Substitutions in a minibinder against RsmD

The target was the 16S rRNA (guanine(966)-N(2))-methyltransferase RsmD from Actinomycetota.

Target sequence: MTRIISGEFRGRRIKVPESGTRPTADRVREAIFSSLVSLDAIEDLNVLDLYAGSGALGIEAISRGAKAALFVDSNKSACQTITSNLKDLEISANVSEVKVETLLKTPPAYKFNAPFHLIFLDPPYEYSLEDISKVLDLGLKNSWFSSDAILVVETSKAIKEFVWPDGFESLRDKSYGDTTVWYGQVCKK

Starting binder sequence: SESLRELISRIERRLAELPVDEEIRKYFASLFELVKDTKATASSREEALEVIERLEEQAEKELEELLRESESSEEHRALLRELFDELFGFFENQ

Predicted structure:
């Protein structure tokens, strides 16, 4: 179980998937959202939570005033956890049980409320930087990310540099224990 | 000639005059944002047209499903299809 830190659902508990995933610590999630507030990247905006796990990032964004969210995870147990958490909080949002790469290969369905202004990527550790870059390329190419979108990518601390692909530029990065959080934005060329 | 922004504004005004349900309004609002964003973010005209073609194909299927479920008259359904065709016709006339 973890807790929503701020906003409409502050203090509410949500379930986390049982195995195989390292949940973002409450302190790290608070730091991410402090950065997002300074970027004006939450209120009234549409959120895409890729590799969503429990949905903690997307749910925190909704609690802080995000307009809509889509949660994507290929793991059935994770999607059931997200759906249960959304139901317990009475949040209406879309959950898609699919591989992120498969979903992003086609343009979004109208019901998803794309394009998205805030994107969380916390892929499995076996993903290479090339795999992450492919996801970013697909999302941009197929109209998933708005022209002013902010992206939050989590990687292992072992990754020393993250090179954003064409169409994105770096804003900042910060390390927290074993995780580095990379902030980027879509840029028009 | 008419810009994409001008075209969308004209379509929005015509939609506002129609007694269409909220789901159809959300559909067109989402479609306008996707089309504007595709034009703004594509790195080339060929890339934009490729994405627009895939978007049009998916959006047409979604429109027909919405129209099937609506109680709109045949006249209103035909007008909504015309507005759809006007939007995507912009990219064929570039």
């Amino acid at each position: 179980m973890t807790r929503i830190i701020s906003g409409e659902f502050r203090g509410r508990r949500i379930k986390v998937p049982e195995s195989g995933t390292r949940p973002t610590a409450d302190r790290v999630r608070e730091a991410i959202f402090s950065s997002l507030v300074s970027l004006d990247a939450i209120e009234d905006l549409n959120v895409l939570d890729l590799y969503a796990g429990s949905g903690a990032l997307g749910i925190e964004a909704i609690s802080r005033g995000a307009k809509a969210a889509l949660f994507v995870d290929s793991n059935k147990s994770a999607c059931q956890t997200i759906t249960s958490n959304l139901k317990d909080l009475e949040i209406s949002a879309n959950v898609s049980e699919v591989k992120v790469e498969t979903l992003l290969k086609t343009p979004p369905a109208y019901k998803f409320n794309a394009p998205f202004h805030l994107i969380f990527l916390d892929p499995p550790y076996e993903y290479s930087l090339e795999d992450i870059s492919k996801v970013l390329d697909l999302g941009l190419k197929n109209s998933w990310f708005s022209s002013d979108a902010i992206l939050v990518v989590e990687t292992s601390k072992a990754i020393k540099e993250f090179v954003w692909p064409d169409g994105f530029e770096s804003l900042r990065d910060k390390s927290y224990g074993d995780t580095t959080v990379w902030y980027g934005q879509v840029c028009k060329k | 000639s008419e810009s994409l922004r001008e075209l969308i504004s004209r379509i929005e005004r015509r939609l506002a005059e129609l007694p269409v349900d909220e789901e159809i309004r959300k559909y067109f609002a989402s479609l306008f944002e996707l089309v504007k964003d595709t034009k703004a973010t594509a790195s080339s005209r060929e890339e934009a047209l490729e994405v627009i073609e895939r978007l049009e194909e998916q959006a047409e299927k979604e429109l027909e499903e919405l129209l099937r479920e609506s109680e709109s008259s045949e006249e209103h359904r035909a007008l909504l299809r015309e507005l759809f065709d006007e939007l995507f016709g912009f990219f064929e006339n570039q």

All structures and binding outcomes described here were predicted by computer, and none was measured.

Trial 1. S30V, in the binder's second helix, was predicted to be beneficial relative to the starting design. Ser30 had rested against the target's Tyr110, and valine kept the same partner. The gain probably came from the character of that contact, since a branched hydrocarbon suits an aromatic ring better than a small hydroxyl does. This variant became the template, the best design so far and the basis for the next substitutions.

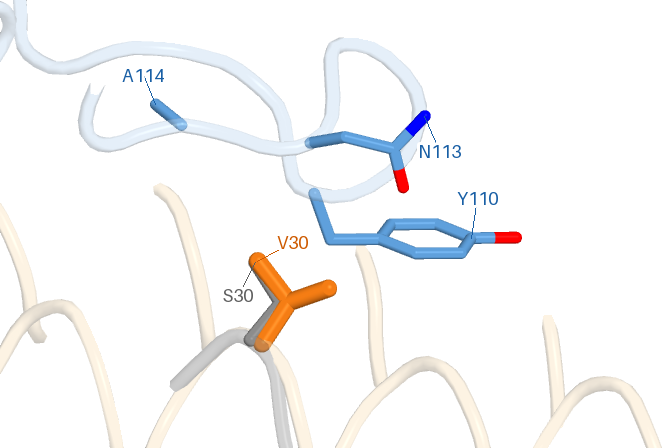
S30V beside target Tyr110, Asn113 and Ala114, with the old side chain in gray, the new one in orange and the target's residues in blue. In every panel, a dashed line is a polar contact in that particular model; only those that persist from model to model count as bonds in the text.

Trial 2. K26E and L34A, both in helix 2, were strongly disfavored by the calculation. In the template, Lys26 only grazed target Lys111 and Asn113, whereas Leu34 sat against target Ala114 and Pro115. The variant could not be placed reliably on the target. Removing most of the leucine from a nonpolar patch seemed the likelier cause, although the charge reversal could have contributed.

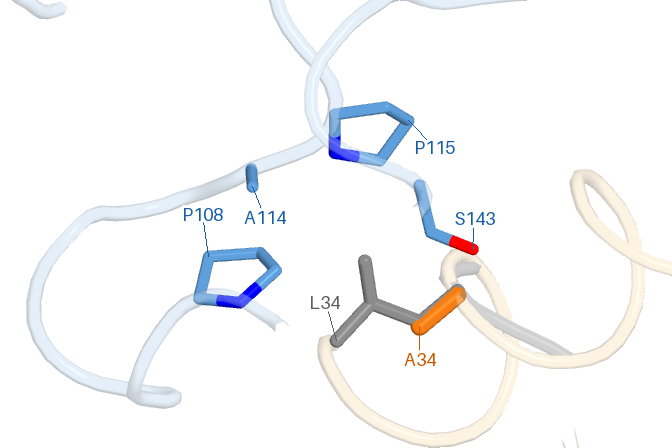
L34A, overlaid on the template's pose, with target Pro108, Ala114, Pro115 and Ser143.

Trial 3. With D37S in helix 2 and E62R in helix 3, the binder was predicted to bind much more weakly. Asp37 had lain against target Pro115, Ser146 and Ser147, with a hydrogen bond to the Ser147 backbone. Glu62 had touched target Ala109 and Tyr110 and bonded to the Tyr110 backbone. No dependable complex emerged, perhaps because two polar anchors were disturbed at once.

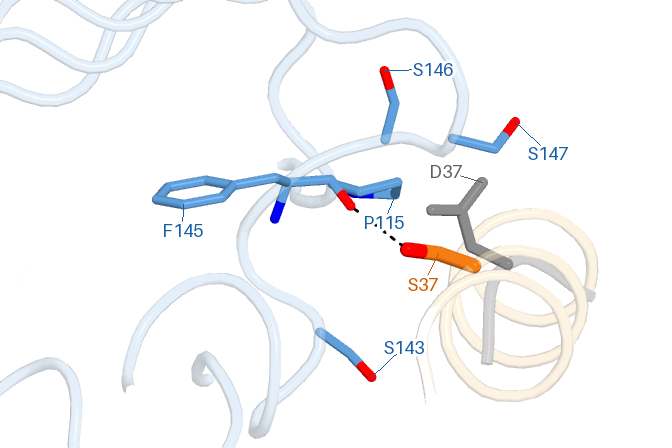
D37S with target Pro115, Ser143, Phe145, Ser146 and Ser147.

Trial 4. D37S paired with E62G was predicted to be highly deleterious. The binding mode was again uncertain, so the bulk and charge of arginine could not explain both results. Glycine had no side chain to reach the backbone of target Tyr110 and may also have loosened helix 3. Serine, common to both trials, may have been too short to reach target Ser147.

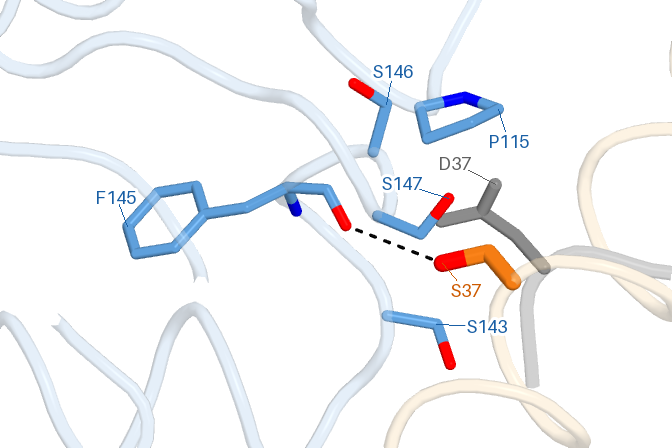
D37S near the target loop residues Pro115, Ser146 and Ser147.

Trial 5. The calculation assessed L34M together with D37W and strongly disfavored the pair. These positions, a helical turn apart, had both contacted target Pro115, and no credible pose was found after the change. Tryptophan plausibly crowded the loop where aspartate had made its hydrogen bond. Methionine preserved the hydrophobicity of leucine but not its branched shape, and its effect could not be separated.

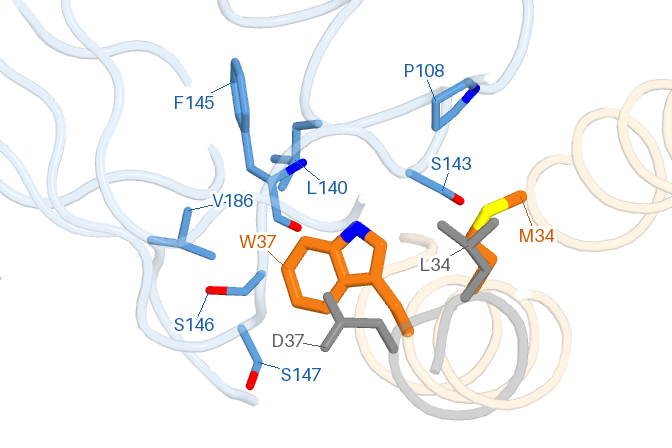
D37W and L34M with target Pro108, Leu140, Ser143, Phe145, Ser146, Ser147 and Val186.

Trial 6. A variant carrying E33A and Q58E was predicted to bind more weakly. Binder position 33 only brushed target Pro115 with either side chain. In helix 3, Gln58 had hydrogen-bonded to the backbone of target Pro107 and Pro108, while Glu58 merely leaned on Pro107. An amide can donate hydrogen bonds to carbonyls and a carboxylate cannot, which offered a likely explanation. Farther away, binder Glu23 also lost its packing against target Tyr110.

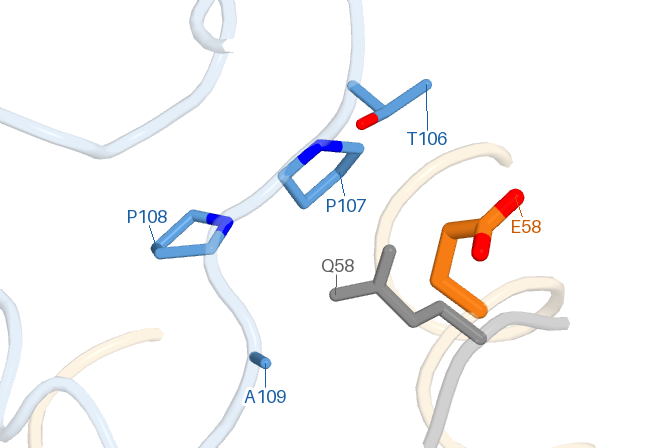
Q58E alongside target Thr106, Pro107, Pro108 and Ala109.

Trial 7. E62K, made alone, was predicted to be severely deleterious. The contacts of Glu62 with target Ala109 and Tyr110 gave way to a complex too uncertain to interpret. Glutamate had presumably accepted a hydrogen bond from the backbone NH of Tyr110, a role that lysine could not fill. The same loss may have been enough to account for the arginine and glycine variants.

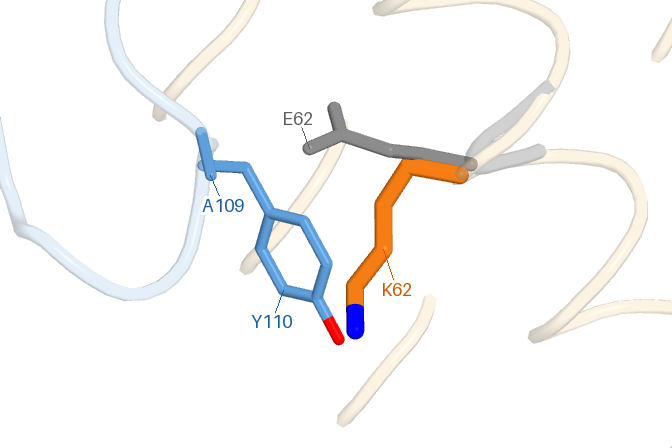
E62K, overlaid on the template's pose, with target Ala109 and Tyr110.

Trial 8. L34F and L55M together were heavily disfavored by the calculation. Leu34 had covered target Ala114 and Pro115, and Leu55, in helix 3, had met target Pro107. Both replacements were hydrophobic, yet the binder found no well-defined position. Shape therefore seemed to matter at one or both sites, and a rigid phenyl ring may have fitted poorly in the space that leucine occupied.

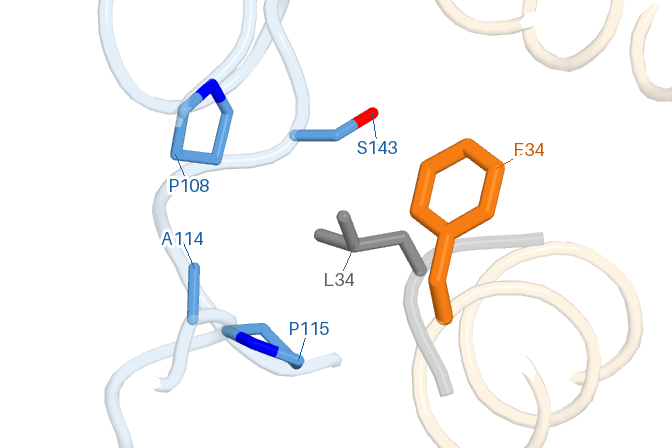
L34F among target Pro108, Ala114, Pro115 and Ser143.

Trial 9. Combining L55T with E62D gave a design predicted to bind far more weakly. There was no trustworthy pose from which to read new contacts. Threonine offered less nonpolar surface to target Pro107 and is a poorer helix former than leucine. Aspartate kept the charge near target Tyr110 but shortened the reach by one methylene. This trial alone could not say which change mattered.

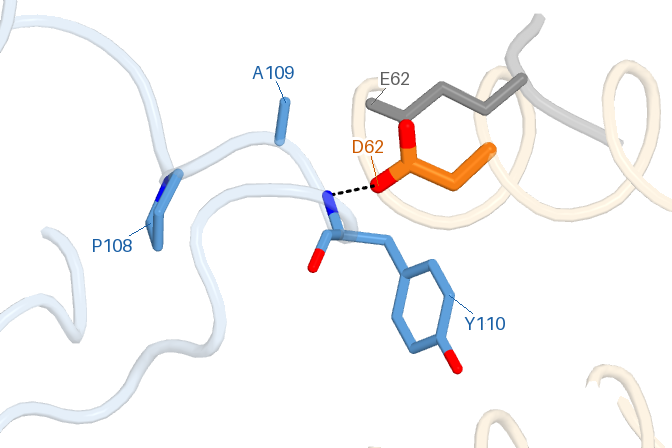
E62D next to target Pro108, Ala109 and Tyr110.

Trial 10. T41H with L66I was predicted to be deleterious. The two sites lay at opposite ends of the interface, Thr41 against target Ser147 and Leu66 against target Tyr110. The penalty was smaller than in the preceding trial, though the variant's placement was still unresolved. Histidine may have been too bulky beside the loop, or the branching of isoleucine may have altered the fit around the tyrosine.

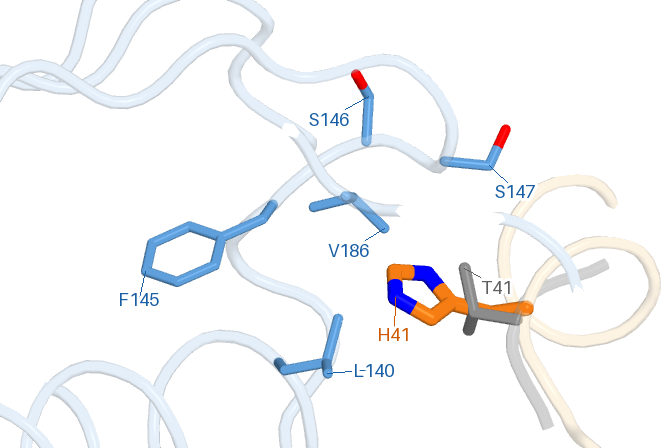
T41H with target Leu140, Phe145, Ser146, Ser147 and Val186.

Trial 11. L34Y and L55F were strongly disfavored as a pair. They put aromatic rings where the two leucines had met target Ala114, Pro115 and Pro107, and no convincing arrangement of the chains resulted. Aromatic residues often stack well on proline, but here there may have been too little room to add rings from both helices.

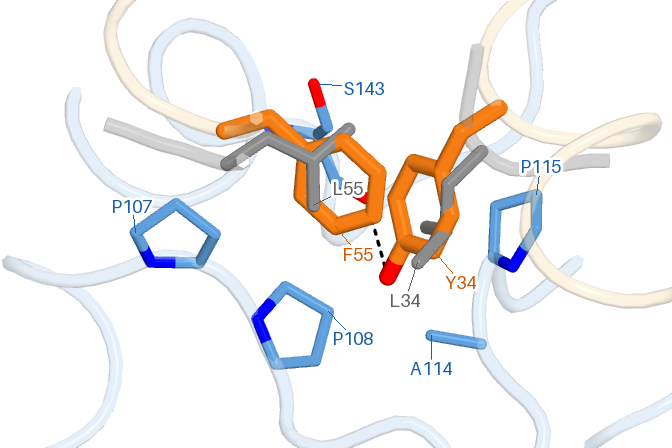
L34Y and L55F with target Pro107, Pro108, Ala114, Pro115 and Ser143.

Trial 12. Y27F plus Q58K was predicted to be neutral. Phe27, in helix 2, lay against target Tyr110 as Tyr27 had, suggesting that the binder's hydroxyl was dispensable. Lys58 exchanged the glutamine's hydrogen bonds for packing along target Pro107, Pro108 and Ala109, and its long aliphatic stem may have made up the difference. Binder Glu23 again lost its packing on target Tyr110, this time with no net penalty. Neither substitution was carried forward.

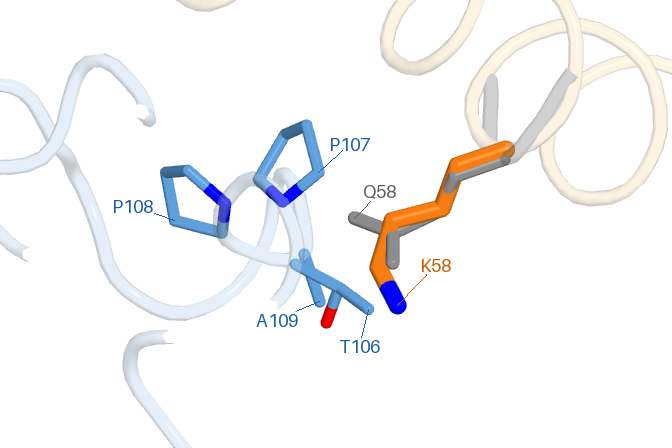
Q58K alongside target Thr106, Pro107, Pro108 and Ala109.

Trial 13. With L34R and E62D, binding was predicted to be much weaker. The variant had no reliable docking geometry. Arginine would have brought a large charged group onto target Ala114 and Pro115, which offered nothing to compensate for its lost hydration. That was a plausible cause, but the shorter acid facing target Tyr110 could not be excluded. The template still carried S30V alone.

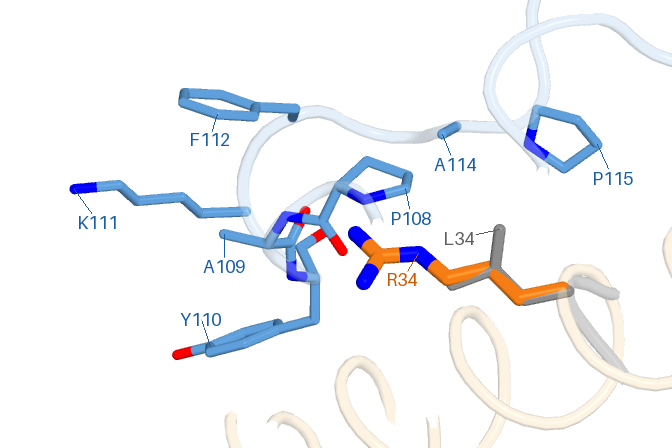
L34R, overlaid on the template's pose, with target residues including Pro108, Tyr110, Ala114 and Pro115.

Trial 14. With D37N and E62D, the design was predicted to bind much more tightly. Asn37 stayed against target Pro115 and Ser146, kept the bond to the Ser147 backbone, and added hydrogen bonds to Ser143 and the Phe145 backbone. Its amide, able to donate as well as accept, probably matched this loop better than a carboxylate. Asp62 lost contact with target Ala109 but retained both the packing and the backbone bond at Tyr110. Elsewhere, binder Leu34 gained contact with target Pro108 and bonded through its own backbone to target Ser143, while binder Gln58 reached target Ala109.
The new bonds pointed toward Asn37, although neither substitution was tested alone. Aspartate at 62 was evidently acceptable in this setting, which cast more suspicion on L55T and L34R in trials 9 and 13. Both D37N and E62D entered the template.

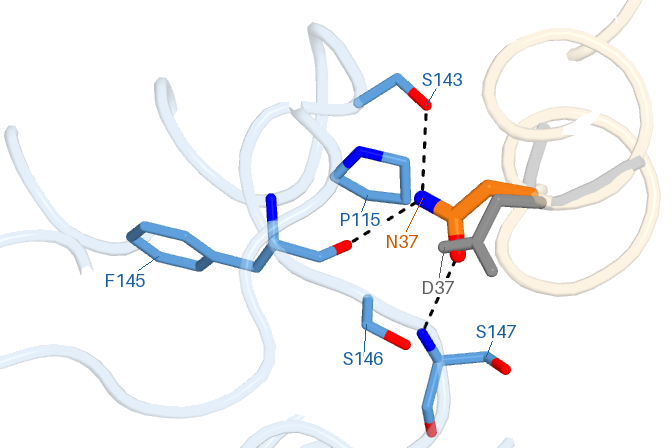
D37N with target Pro115, Ser143, Phe145, Ser146 and Ser147.

Trial 15. E50S, in helix 3, left predicted binding essentially unchanged. Neither glutamate nor serine made a persistent contact with the target, so the substitution apparently had little to act on in this template. Glu50 was retained.

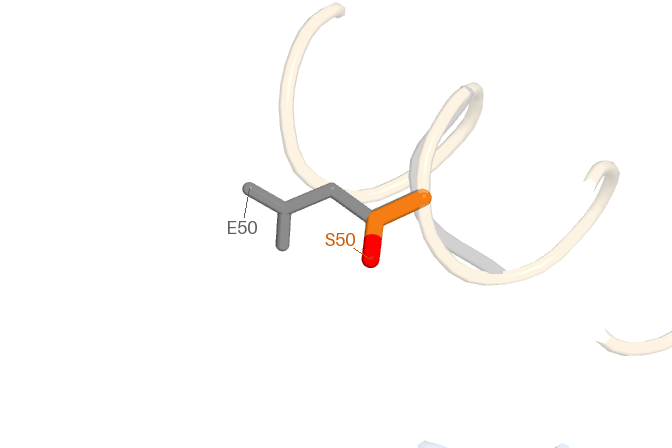
E50S, with no target residue near enough to be drawn.

Trial 16. T38V and R54A were jointly favored by the calculation. Thr38, in helix 2, had hydrogen-bonded to target Ser143, which valine hardly reached. Arg54, in helix 3, had touched target Pro107 and bonded to Asn142, but it also held a positive charge close to target Lys141. Ala54 kept the proline contact, and binder Glu50 now formed a salt bridge with that lysine. Replacing repulsion with attraction probably outweighed the lost hydrogen bonds, though the share due to valine was unknown. The pair was carried into the template.

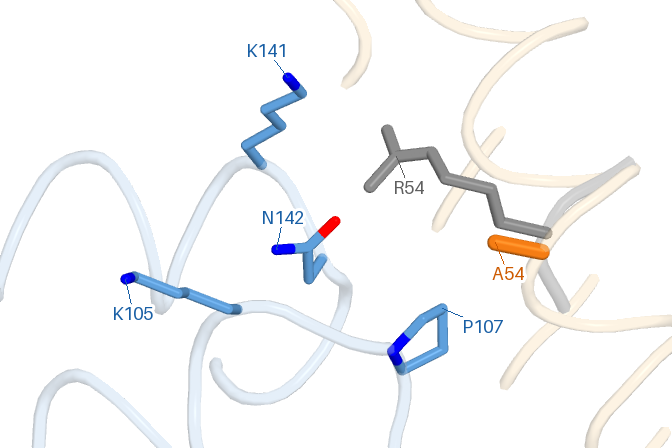
R54A with target Lys105, Pro107, Lys141 and Asn142.

Trial 17. L34Y, as a single substitution, was predicted to be deleterious. Leu34 had contacted target Pro108, Ala114 and Pro115, with its backbone bonded to Ser143. Tyrosine lay against target Pro107, Pro108, Ala114 and Ser143 and bonded to the Asn142 backbone, but gave up Pro115 and the Ser143 hydrogen bond. Target Lys141 also lost its salt bridge with binder Glu50 and its packing with binder Val51. The larger ring seemed to gain its contacts at the expense of better ones, and leucine stayed.

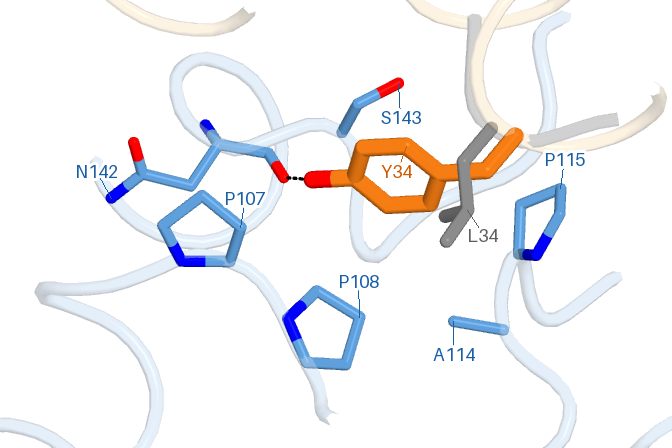
L34Y among target Pro107, Pro108, Ala114, Pro115, Asn142 and Ser143.

The best design was the template from trial 16, carrying S30V, D37N, T38V, R54A and E62D. It was predicted to bind far more tightly than the starting binder, and its interface was modelled with confidence.

Final binder sequence: SESLRELISRIERRLAELPVDEEIRKYFAVLFELVKNVKATASSREEALEVIEALEEQAEKDLEELLRESESSEEHRALLRELFDELFGFFENQ

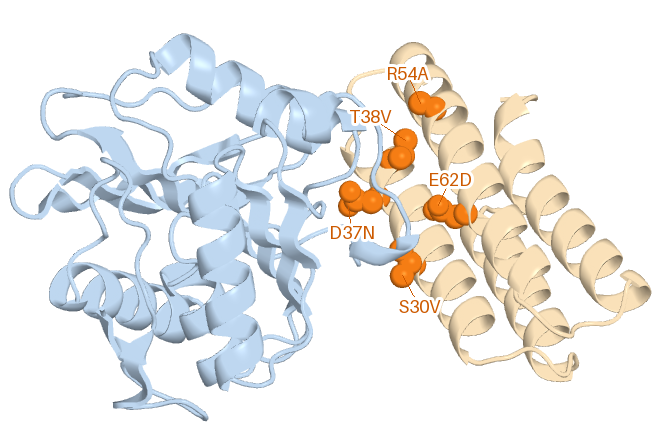
The whole final complex, with the target in pale blue, the binder in pale orange and the side chains that differ from the start as orange spheres.

Overall, the predictions favored a binder that surrounded target Tyr110, here with Glu23, Tyr27, Val30 and Leu66, and valine was preferred to serine at position 30. They favored an acid at binder position 62 to engage the Tyr110 backbone, and asparagine at 37, introduced together with Asp62, to bond with the target loop from Ser143 to Ser147. Between these anchors, binder Leu34 covered target Pro108, Ala114 and Pro115, while binder Ala54 and Leu55 met Pro107. Near target Lys141, the preferred arrangement was a small neutral residue at 54 and an acid at 50, seen in combination with Val38.

The clearest things to avoid, by these predictions, were lysine at binder position 62 and tyrosine at 34. Every other replacement of Leu34 was also disfavored, as were all those of Leu55, serine or tryptophan at 37, glutamate at 58, arginine or glycine at 62, and histidine at 41 with isoleucine at 66. Those were tested only in pairs, so their individual costs remained uncertain.